# Antibody mutations at the KH-like domain of Der

The target was the KH-like domain of the GTPase Der from Levilactobacillus brevis: KRVQSATLNDVVMDAIALNPTPSDNGKRLRVYYATQVAIAPPTFVVFVNDPKMMHFSYERFLENQIREHFDFEGTPIHLIERARK

The starting binder was this antibody Fv: VH: QVQLVQSGAEVKKPGASVKVSCKASGYTFTNYYMNWVRQATGQGLEWMGWIKPFDDKAGYAQKFQGRVTMTRNTSISTAYMELSSLRSEDTAVYYCARMPLSSQGNYFDYWGQGTTVTVSS VL: QSVLTQPPSVSAAPGQKVTISCSGSSSNIGGNSVSWYQQLPGTAPKLLIYDNNKRPSGIPDRFSGSKSGTSATLGITGLQTGDEADYYCGTLDRSLIDGGVFGGGTKLTVL

Modelled complex:
């Protein structure tokens, strides 16, 4: 299953509005956009300022928001963080 | 059926390192997060960190930053936890534990049998 | 000291009911599902309750869970001697770098 890119980004931005991204030492993880790069299993690249700031609980939160919204319950979802300016 | 089988007990001296393995079977190893939890004798459960076998990304509890490394070998469905600069306080049973694929699934559905690590001078 | 607070021990006679509390905060229990684990002496922990109040297959309905605000409760009715164990609550904490948190554990004694 491939999701619409615009809808994916709406889900991600809504999730961030609900639960702000982590901060480390005064720096905040910024999410620029996301795109789907595979379907079996569904795999998403999330472009961020610093991939090392994507902590366990936040990554799990984003995965679970995507899983819930697109009805991937019981489905593996992979999130990959990449740096982008 | 899901199984997590861990390596055998270890006895180490202070300052040494230990590497515990956790071999998974009965499911697609790369699809599920693996966590490591330890328990000192007579104490509670202490979360140490996690690994995504899919891309080898790991995260560690602050207490263990700089001393712990979590890795995996996907070809043999095995996760590893290595703890360095061992002290007597590191004497504990070490468990691997799997997280499910549920949107509300922030729990550990299957646990390994545990690996006793004893650090004695 | 644990991020999640549990009583250190509880006890009751066979056939009776006990509850075990787990107190946290808005960053953990308040915003995340709670799970409960049973640890029989000398064994690995076993999932007892997930998603606040759901039982895995094979767990009898005399075990129940609930969550209200920043607290969770494990209930056990019809106590049996085989229920003597340590019980742990667990959840995620979004304010901590480590993410995963457990209560300090509660030892249940059946007298």
């Amino acid at each position: 299953k491939r999701v619409q890119s615009a809808t994916l980004n709406d889900v991600v931005m809504d999730a961030i509005a609900l639960n702000p991204t982590p901060s480390d030492n005064g720096k905040r993880l910024r999410v620029y956009y996301a795109t789907q790069v595979a379907i079996a299993p569904p795999t998403f690249v999330v472009f961020v300022n610093d991939p090392k700031m994507m902590h366990f609980s936040y990554e799990r939160f984003l995965e679970n928001q995507i899983r819930e919204h697109f009805d991937f319950e019981g489905t593996p979802i992979h999130l990959i963080e990449r740096a982008r300016k | 059926q899901v199984q997590l089988v861990q390596s055998g007990a270890e006895v180490k001296k202070p300052g040494a390192s230990v590497k515990v393995s956790c071999k998974a079977s009965g499911y697609t190893f790369t699809n599920y997060y693996m966590n490591w939890v330890r328990q000192a004798t007579g104490q509670g459960l202490e979360w140490m960190g996690w690994i995504k076998p899919f891309d080898d990304k790991a995260g560690y509890a602050q207490k263990f930053q700089g001393r712990v490394t979590m890795t995996r070998n996907t070809s043999i469905s095995t996760a590893y936890m290595e703890l360095s600069s061992l002290r007597s306080e590191d004497t504990a049973v070490y468990y691997c534990a799997r997280m499910p694929l549920s949107s509300q699934g922030n729990y550990f559905d299957y646990w390994g049998q545990g690996t006793t690590v004893t650090v004695s001078s | 000291q644990s991020v999640l607070t549990q009583p250190p021990s509880v006890s009751a006679a066979p056939g009776q009911k006990v509850t075990i509390s787990c107190s946290g905060s808005s960053s953990n229990i308040g915003g995340n599902s709670v799970s409960w684990y049973q640890q029989l002496p000398g064994t690995a922990p076993k999932l007892l309750i997930y998603d606040n109040n759901k039982r895995p297959s094979g767990i009898p309905d005399r075990f129940s869970g609930s969550k209200s605000g920043t607290s969770a409760t494990l209930g056990i009715t019809g106590l049996q001697t085989g229920d003597e164990a340590d019980y742990y609550c667990g959840t995620l904490d979004r304010s901590l770098i480590d993410g995963g948190v457990f209560g300090g554990g509660t030892k249940l004694t059946v007298l």

The site comprised a helical face running from Phe56 to Arg67, a loop around Glu73 and Pro76, and a strand from His78 to Glu81. CDR-H2 reached from the helix to the strand, CDR-H3 lay across the helix and loop, and CDR-L3 sat near Phe56.

Binder residues always carry a VH or VL label here, and unlabelled residues are the target's. Numbering is sequential along each chain. All structures, and all verdicts on binding, came from computation rather than measurement. Each variant was compared with the parent, meaning the best design up to that point.

## The strand and the CDR-H3 contact surface

VH Phe54→Asn was predicted to bind more loosely than the parent. The phenyl ring had rested against Thr43, His78 and Ile80, whereas asparagine offered only a hydrogen bond to His78. That polar contact apparently did not repay the lost packing.

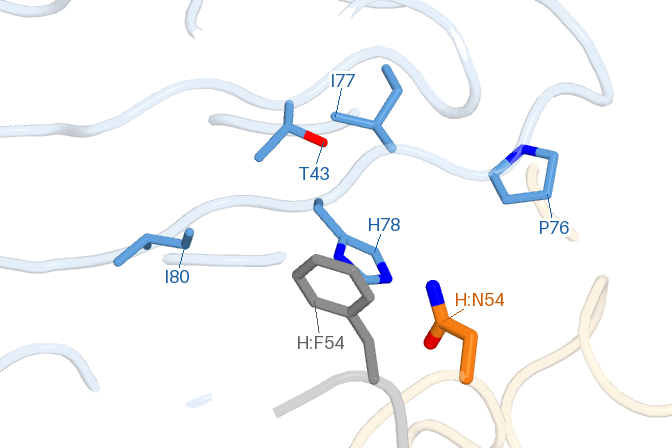
VH Phe54→Asn beside Thr43, His78 and Ile80, with the old side chain in gray, the new one in orange and target residues in blue. Here and below, any dashes link polar atoms that lie close in one sampled model; some don't hold up in repeat predictions, and the text doesn't count them.

Introduced together, VH Gln104→His, VH Asn106→Tyr and VL Arg94→Thr left predicted affinity about the same. The histidine reached Glu68 and hydrogen-bonded to Glu73, where glutamine had made no lasting contact. The tyrosine exchanged a hydrogen bond to Arg60 for packing against Phe56, and the threonine settled against Ser57. Gains and losses may have cancelled, and the parent was kept.

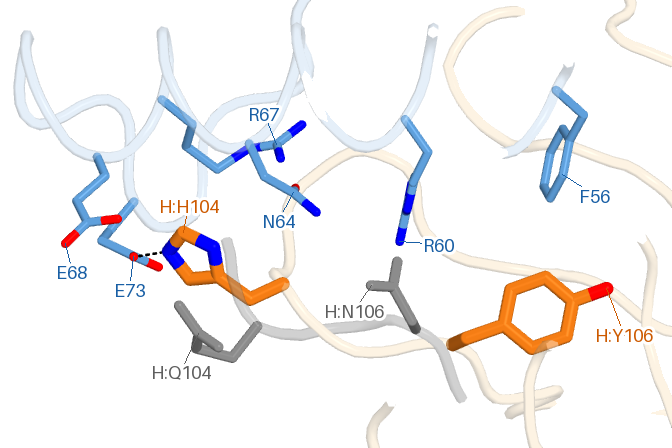
VH Gln104→His and VH Asn106→Tyr with Phe56, Arg60, Glu68 and Glu73.

VH Asn31→Leu, VH Lys57→Tyr and VH Ser102→Val, compared with the parent, produced roughly equivalent modelled binding. Leucine added contact with Pro41, and valine lay against Gly74 and Pro76 in place of serine's hydrogen bond to Glu73. Tyrosine bonded to the backbone of Pro51, Lys52 and Met54 but gave up lysine's salt bridges to Glu59 and Glu81. The new contacts possibly offset the lost charge pairing. None of these mutations was carried forward.

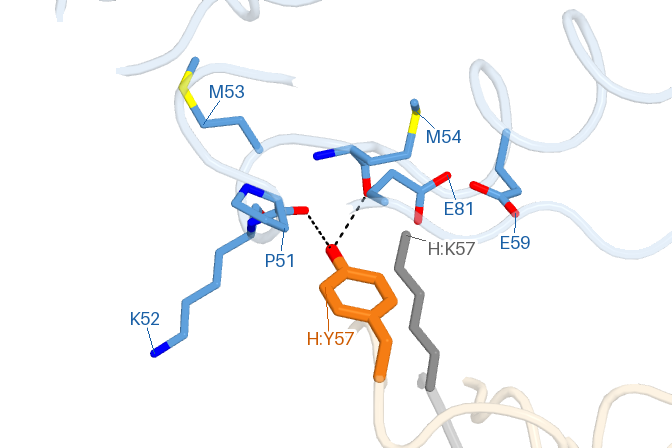
VH Lys57→Tyr among Pro51, Lys52, Met54, Glu59 and Glu81.

With VH Ser103→His, the hold on the target was expected to weaken. Serine had fitted against Arg67 and Glu68, hydrogen-bonding to Glu73 through its side chain and to Asn64 and Glu73 through its backbone. An imidazole may be too bulky there, although the variant could not be placed reliably enough to tell.

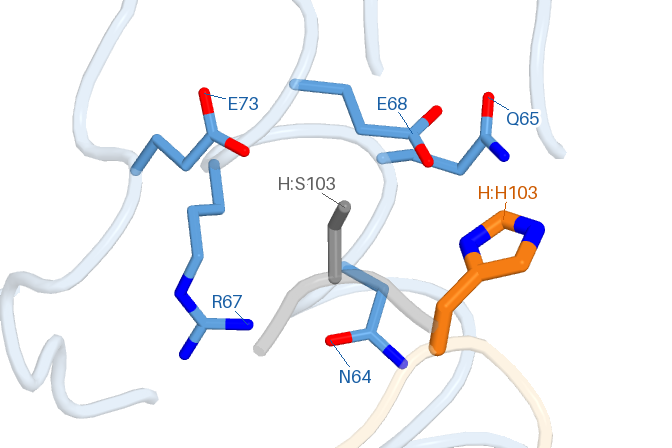
VH Ser103→His near Asn64, Arg67, Glu68 and Glu73.

## The helix at Phe56 and Arg60

The interaction made by the VL Leu92→Met variant roughly kept the parent's computed strength. Leucine had packed against Phe56 and Ser57, while methionine only grazed Phe56. Contacts gained elsewhere, including a salt bridge from VH Lys52 to Glu63, may have compensated. Leucine stayed.

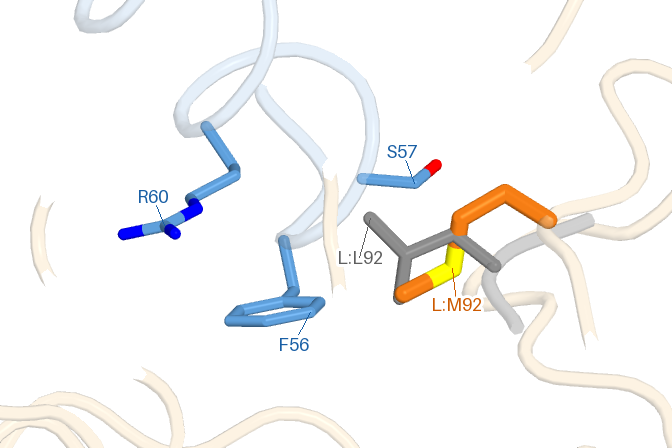
VL Leu92→Met beside Phe56, Ser57 and Arg60.

VH Asn106→Tyr alone came out as a likely looser binder in the prediction. It removed the amide that had hydrogen-bonded to Arg60, and the resulting pose was too uncertain to interpret. The same mutation had been tolerated alongside VH Gln104→His and VL Arg94→Thr, so its cost seemed to depend on its neighbors.

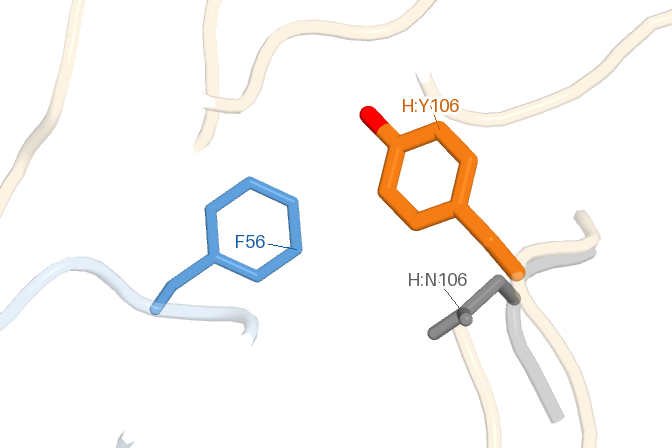
VH Asn106→Tyr near Phe56, with the old binder superimposed on the new pose.

Combining VH Met99→Glu, VH Gly105→Glu and VL Gly99→Val compromised predicted affinity. VH Glu99 formed a salt bridge to Arg60 but lost methionine's packing against Phe56. VH Glu105 brought a negative charge close to Glu73, the valine found no stable partner, and the binder shifted on the target. Charge repulsion and lost packing were both plausible causes, but this variant could not separate them.

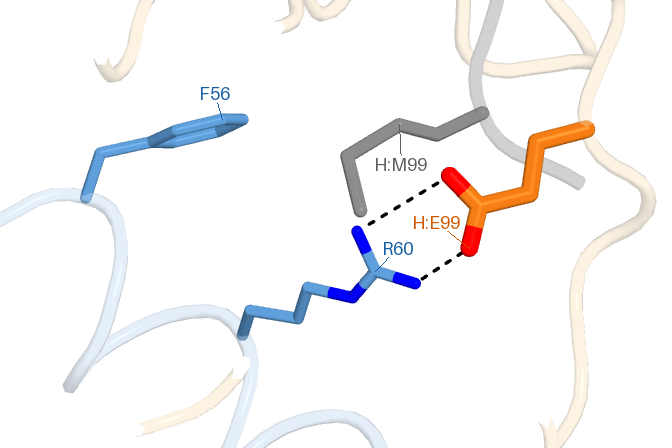
VH Met99→Glu with Phe56 and Arg60.

## The strand and the adjoining loop

VH Lys57→Arg produced modelled binding about equivalent to the parent's. Arginine preserved the salt bridges to Glu59 and Glu81, while its hydrogen bond went to the backbone of Leu79 instead of Met54. Either cation seemed to suit this acidic patch, and lysine was retained.

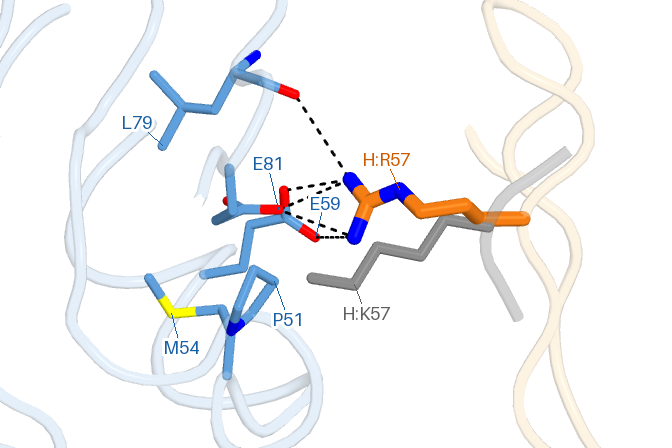
VH Lys57→Arg among Met54, Glu59, Leu79 and Glu81.

When VH Phe54→Asp was applied, binding was predicted to weaken. Like asparagine, aspartate hydrogen-bonded to His78 without replacing the ring's packing. The pose also moved, and VH Lys57 lost its salt bridge to Glu59. Both substitutions suggested that this part of the strand preferred a broad nonpolar partner.

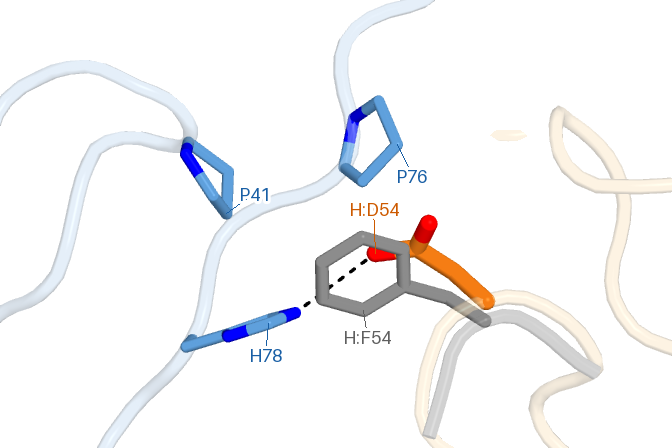
VH Phe54→Asp near Pro41, Pro76 and His78, with the old binder overlaid on the new pose.

The VH Ser103→Tyr variant lost a great deal of computed strength against the parent. No trustworthy pose emerged, so its contacts were unknown. Taken with the histidine result, this suggested that the space serine occupied beside Arg67, Glu68 and Glu73 could not easily take a ring.

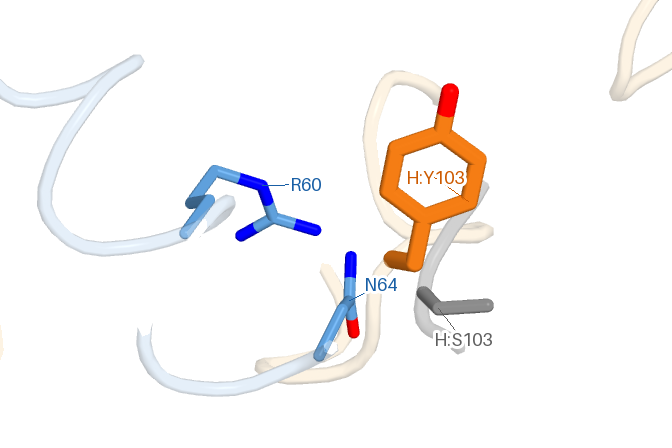
VH Ser103→Tyr with Arg60 and Asn64, the old binder laid over the new pose.

VH Asn31→Asp was predicted to bind more tightly, and it became the new parent. Aspartate kept the contact with Pro76 and added a hydrogen bond to His78, as did the backbone of neighboring VH Thr30. Meanwhile VH Ser102 traded its bond to Glu73 for a backbone bond with Gly74. A carboxylate is a strong hydrogen-bond acceptor of nearly the amide's size, which probably let it engage the histidine without disturbing the packing.

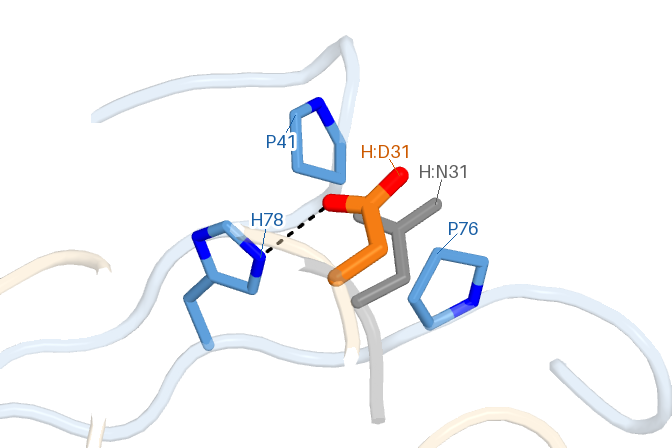
VH Asn31→Asp beside Pro41, Pro76 and His78.

## The side chains surrounding Phe56

Introduced into this parent, VH Met99→Leu lowered predicted affinity. Methionine had touched both Phe56 and Arg60, but the shorter, branched leucine reached only Arg60. The hydrogen bonds from VH Thr30 and VH Asp31 to His78 also disappeared, so the cost may have extended beyond the mutated position.

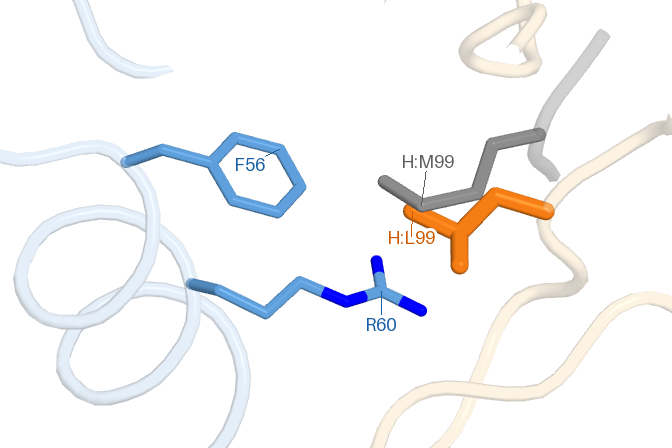
VH Met99→Leu with Phe56 and Arg60.

VH Met99→Trp produced looser modelled binding than the parent. Tryptophan still lay against Phe56 and Arg60, so its own contacts did not explain the result. Elsewhere, VH Lys57 lost its salt bridge to Glu59 and VH Gln104 its backbone bond to Arg60, perhaps because the interface had to adjust around the indole.

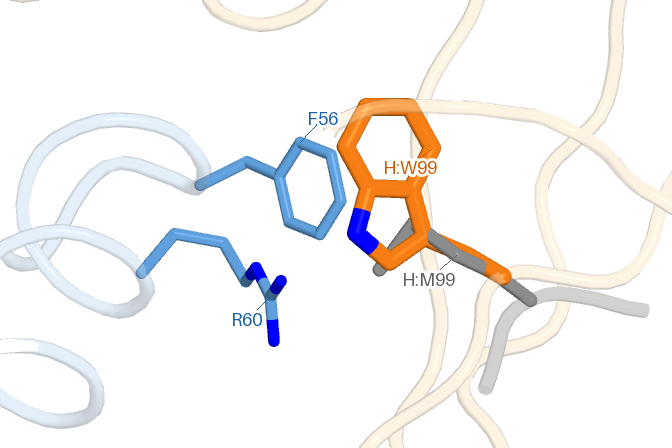
VH Met99→Trp next to Phe56 and Arg60.

With VH Met99→Leu, VH Gln104→Ser and VL Gly100→Phe applied together, binding was expected to strengthen, and all three were carried forward. The leucine only brushed Phe56 and Arg60, the serine kept a backbone bond to Asn64, and the new phenylalanine made slight contact with Phe56. VH Trp47 gained packing against Phe56 as VL Asp98 lost its contacts there.

Leucine alone had been unfavorable, so one or both companions evidently changed the balance. Repacking around Phe56 was one possibility, but these light contacts did not clearly account for the gain.

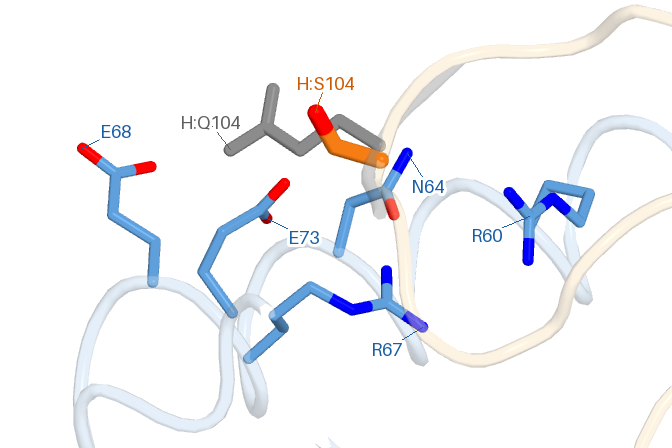
VH Gln104→Ser near Arg60, Asn64, Arg67 and Glu73.

The interaction made by the VH Trp50→Phe variant gained predicted strength, making it the next parent. Tryptophan had contacted Phe56 and Glu59, whereas phenylalanine touched only Phe56. No new contact explained the improvement. The smaller ring may simply have fitted better between the target's aromatic side chain and its neighboring charged groups.

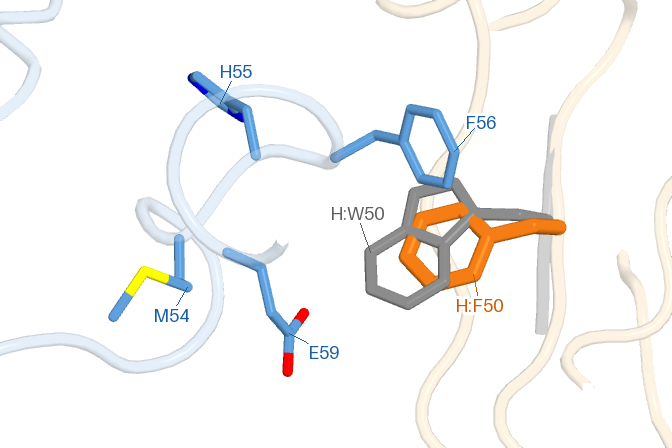
VH Trp50→Phe beside Met54, His55, Phe56 and Glu59.

## CDR-H2 against His78 and Ile80

VH Phe54→Asp, tried again in this background, was predicted to be far looser than the parent. The ring had by now spread across His78, Leu79 and Ile80, and aspartate contacted only His78. VH Asp55 also came away from Ile80, and VH Lys57 lost its salt bridge to Glu81. The ring may therefore have helped hold the surrounding CDR against the strand.

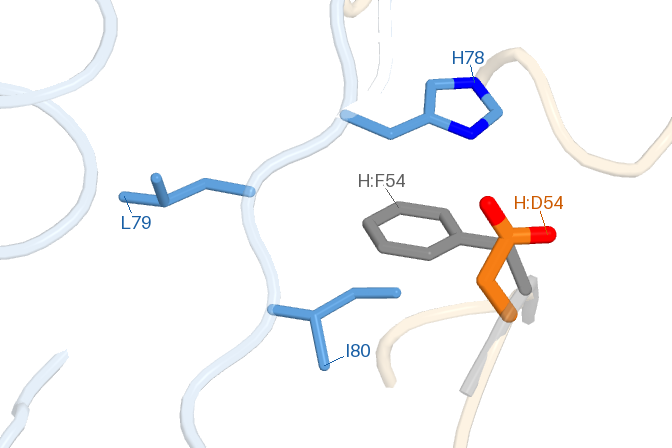
VH Phe54→Asp with His78, Leu79 and Ile80.

Together, VH Phe50→Trp, VH Phe54→Asp and VH Ser104→Pro sharply reduced computed affinity. Tryptophan regained contact with Glu59, aspartate made only a hydrogen bond to His78, and the proline backbone bonded to Arg60 and Asn64. The aspartate alone had caused a large drop, and the tryptophan reversed a favorable mutation, so little could be concluded about proline.

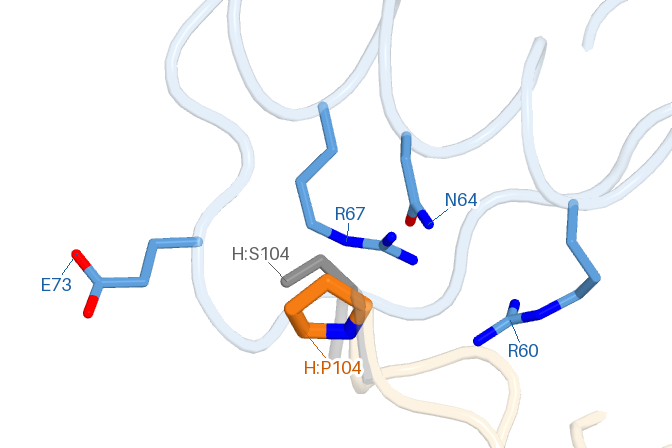
VH Ser104→Pro among Arg60, Asn64, Arg67 and Glu73.

VH Asp55→Val, compared with the parent, gave about equivalent predicted binding. Valine kept the packing against Ile80 and removed a negative charge near Glu81. That repulsion may have been mild to begin with, since binder lysines lay close by. The mutation was not adopted.

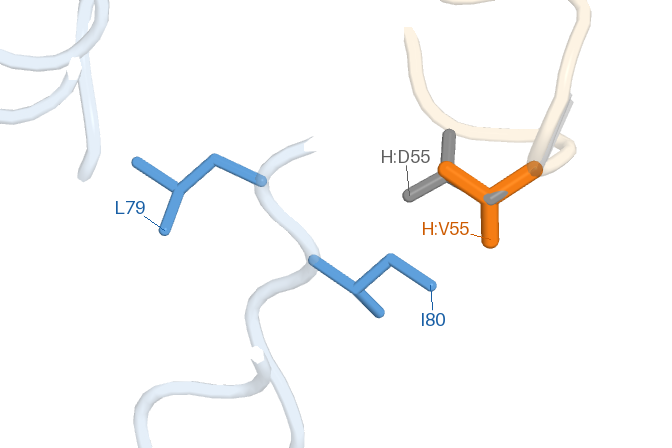
VH Asp55→Val beside Leu79 and Ile80.

## The interface as a whole

The best design carried VH Asn31→Asp, VH Trp50→Phe, VH Met99→Leu, VH Gln104→Ser and VL Gly100→Phe. It was predicted to bind far better than the starting Fv, with a confidently modelled interface.

Its sequence was: VH: QVQLVQSGAEVKKPGASVKVSCKASGYTFTDYYMNWVRQATGQGLEWMGFIKPFDDKAGYAQKFQGRVTMTRNTSISTAYMELSSLRSEDTAVYYCARLPLSSSGNYFDYWGQGTTVTVSS VL: QSVLTQPPSVSAAPGQKVTISCSGSSSNIGGNSVSWYQQLPGTAPKLLIYDNNKRPSGIPDRFSGSKSGTSATLGITGLQTGDEADYYCGTLDRSLIDGFVFGGGTKLTVL

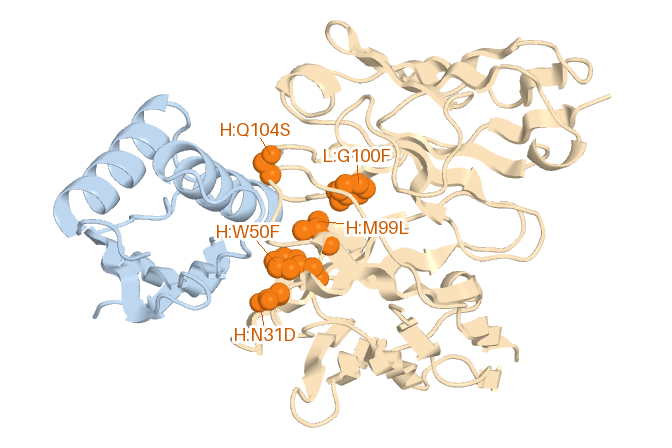
The final complex, with the target in pale blue, the binder in pale orange and side chains that differ from the start as orange spheres.

On the helix, the predictions favored a fitted nonpolar enclosure for Phe56, supplied by VH Tyr33, VH Trp47, VH Phe50, VH Leu99, VL Leu92 and VL Phe100. More bulk was not automatically useful: phenylalanine beat tryptophan at VH 50, and tryptophan fell behind methionine at VH 99. Leucine at VH 99 was favored only as part of the set with VH Ser104 and VL Phe100.

Along the strand, they favored an aromatic ring at VH 54 over His78, Leu79 and Ile80, and an aspartate at VH 31 to hydrogen-bond with His78. VH Lys52 and VH Lys57 paired with Glu59 and Glu81, although VH 57 also accepted arginine or, with other mutations, tyrosine. VH 55 tolerated valine, and VL 92 tolerated methionine.

CDR-H3 held Arg60, Asn64, Arg67 and the target loop largely through backbone hydrogen bonds. Here the predictions favored keeping a small serine at VH 103 and an asparagine at VH 106 facing Arg60. They argued most clearly against rings at VH 103 and short polar side chains at VH 54, and also against tyrosine alone at VH 106. An acid at VH 105, close to Glu73, was suspect as well, though it was never tested by itself.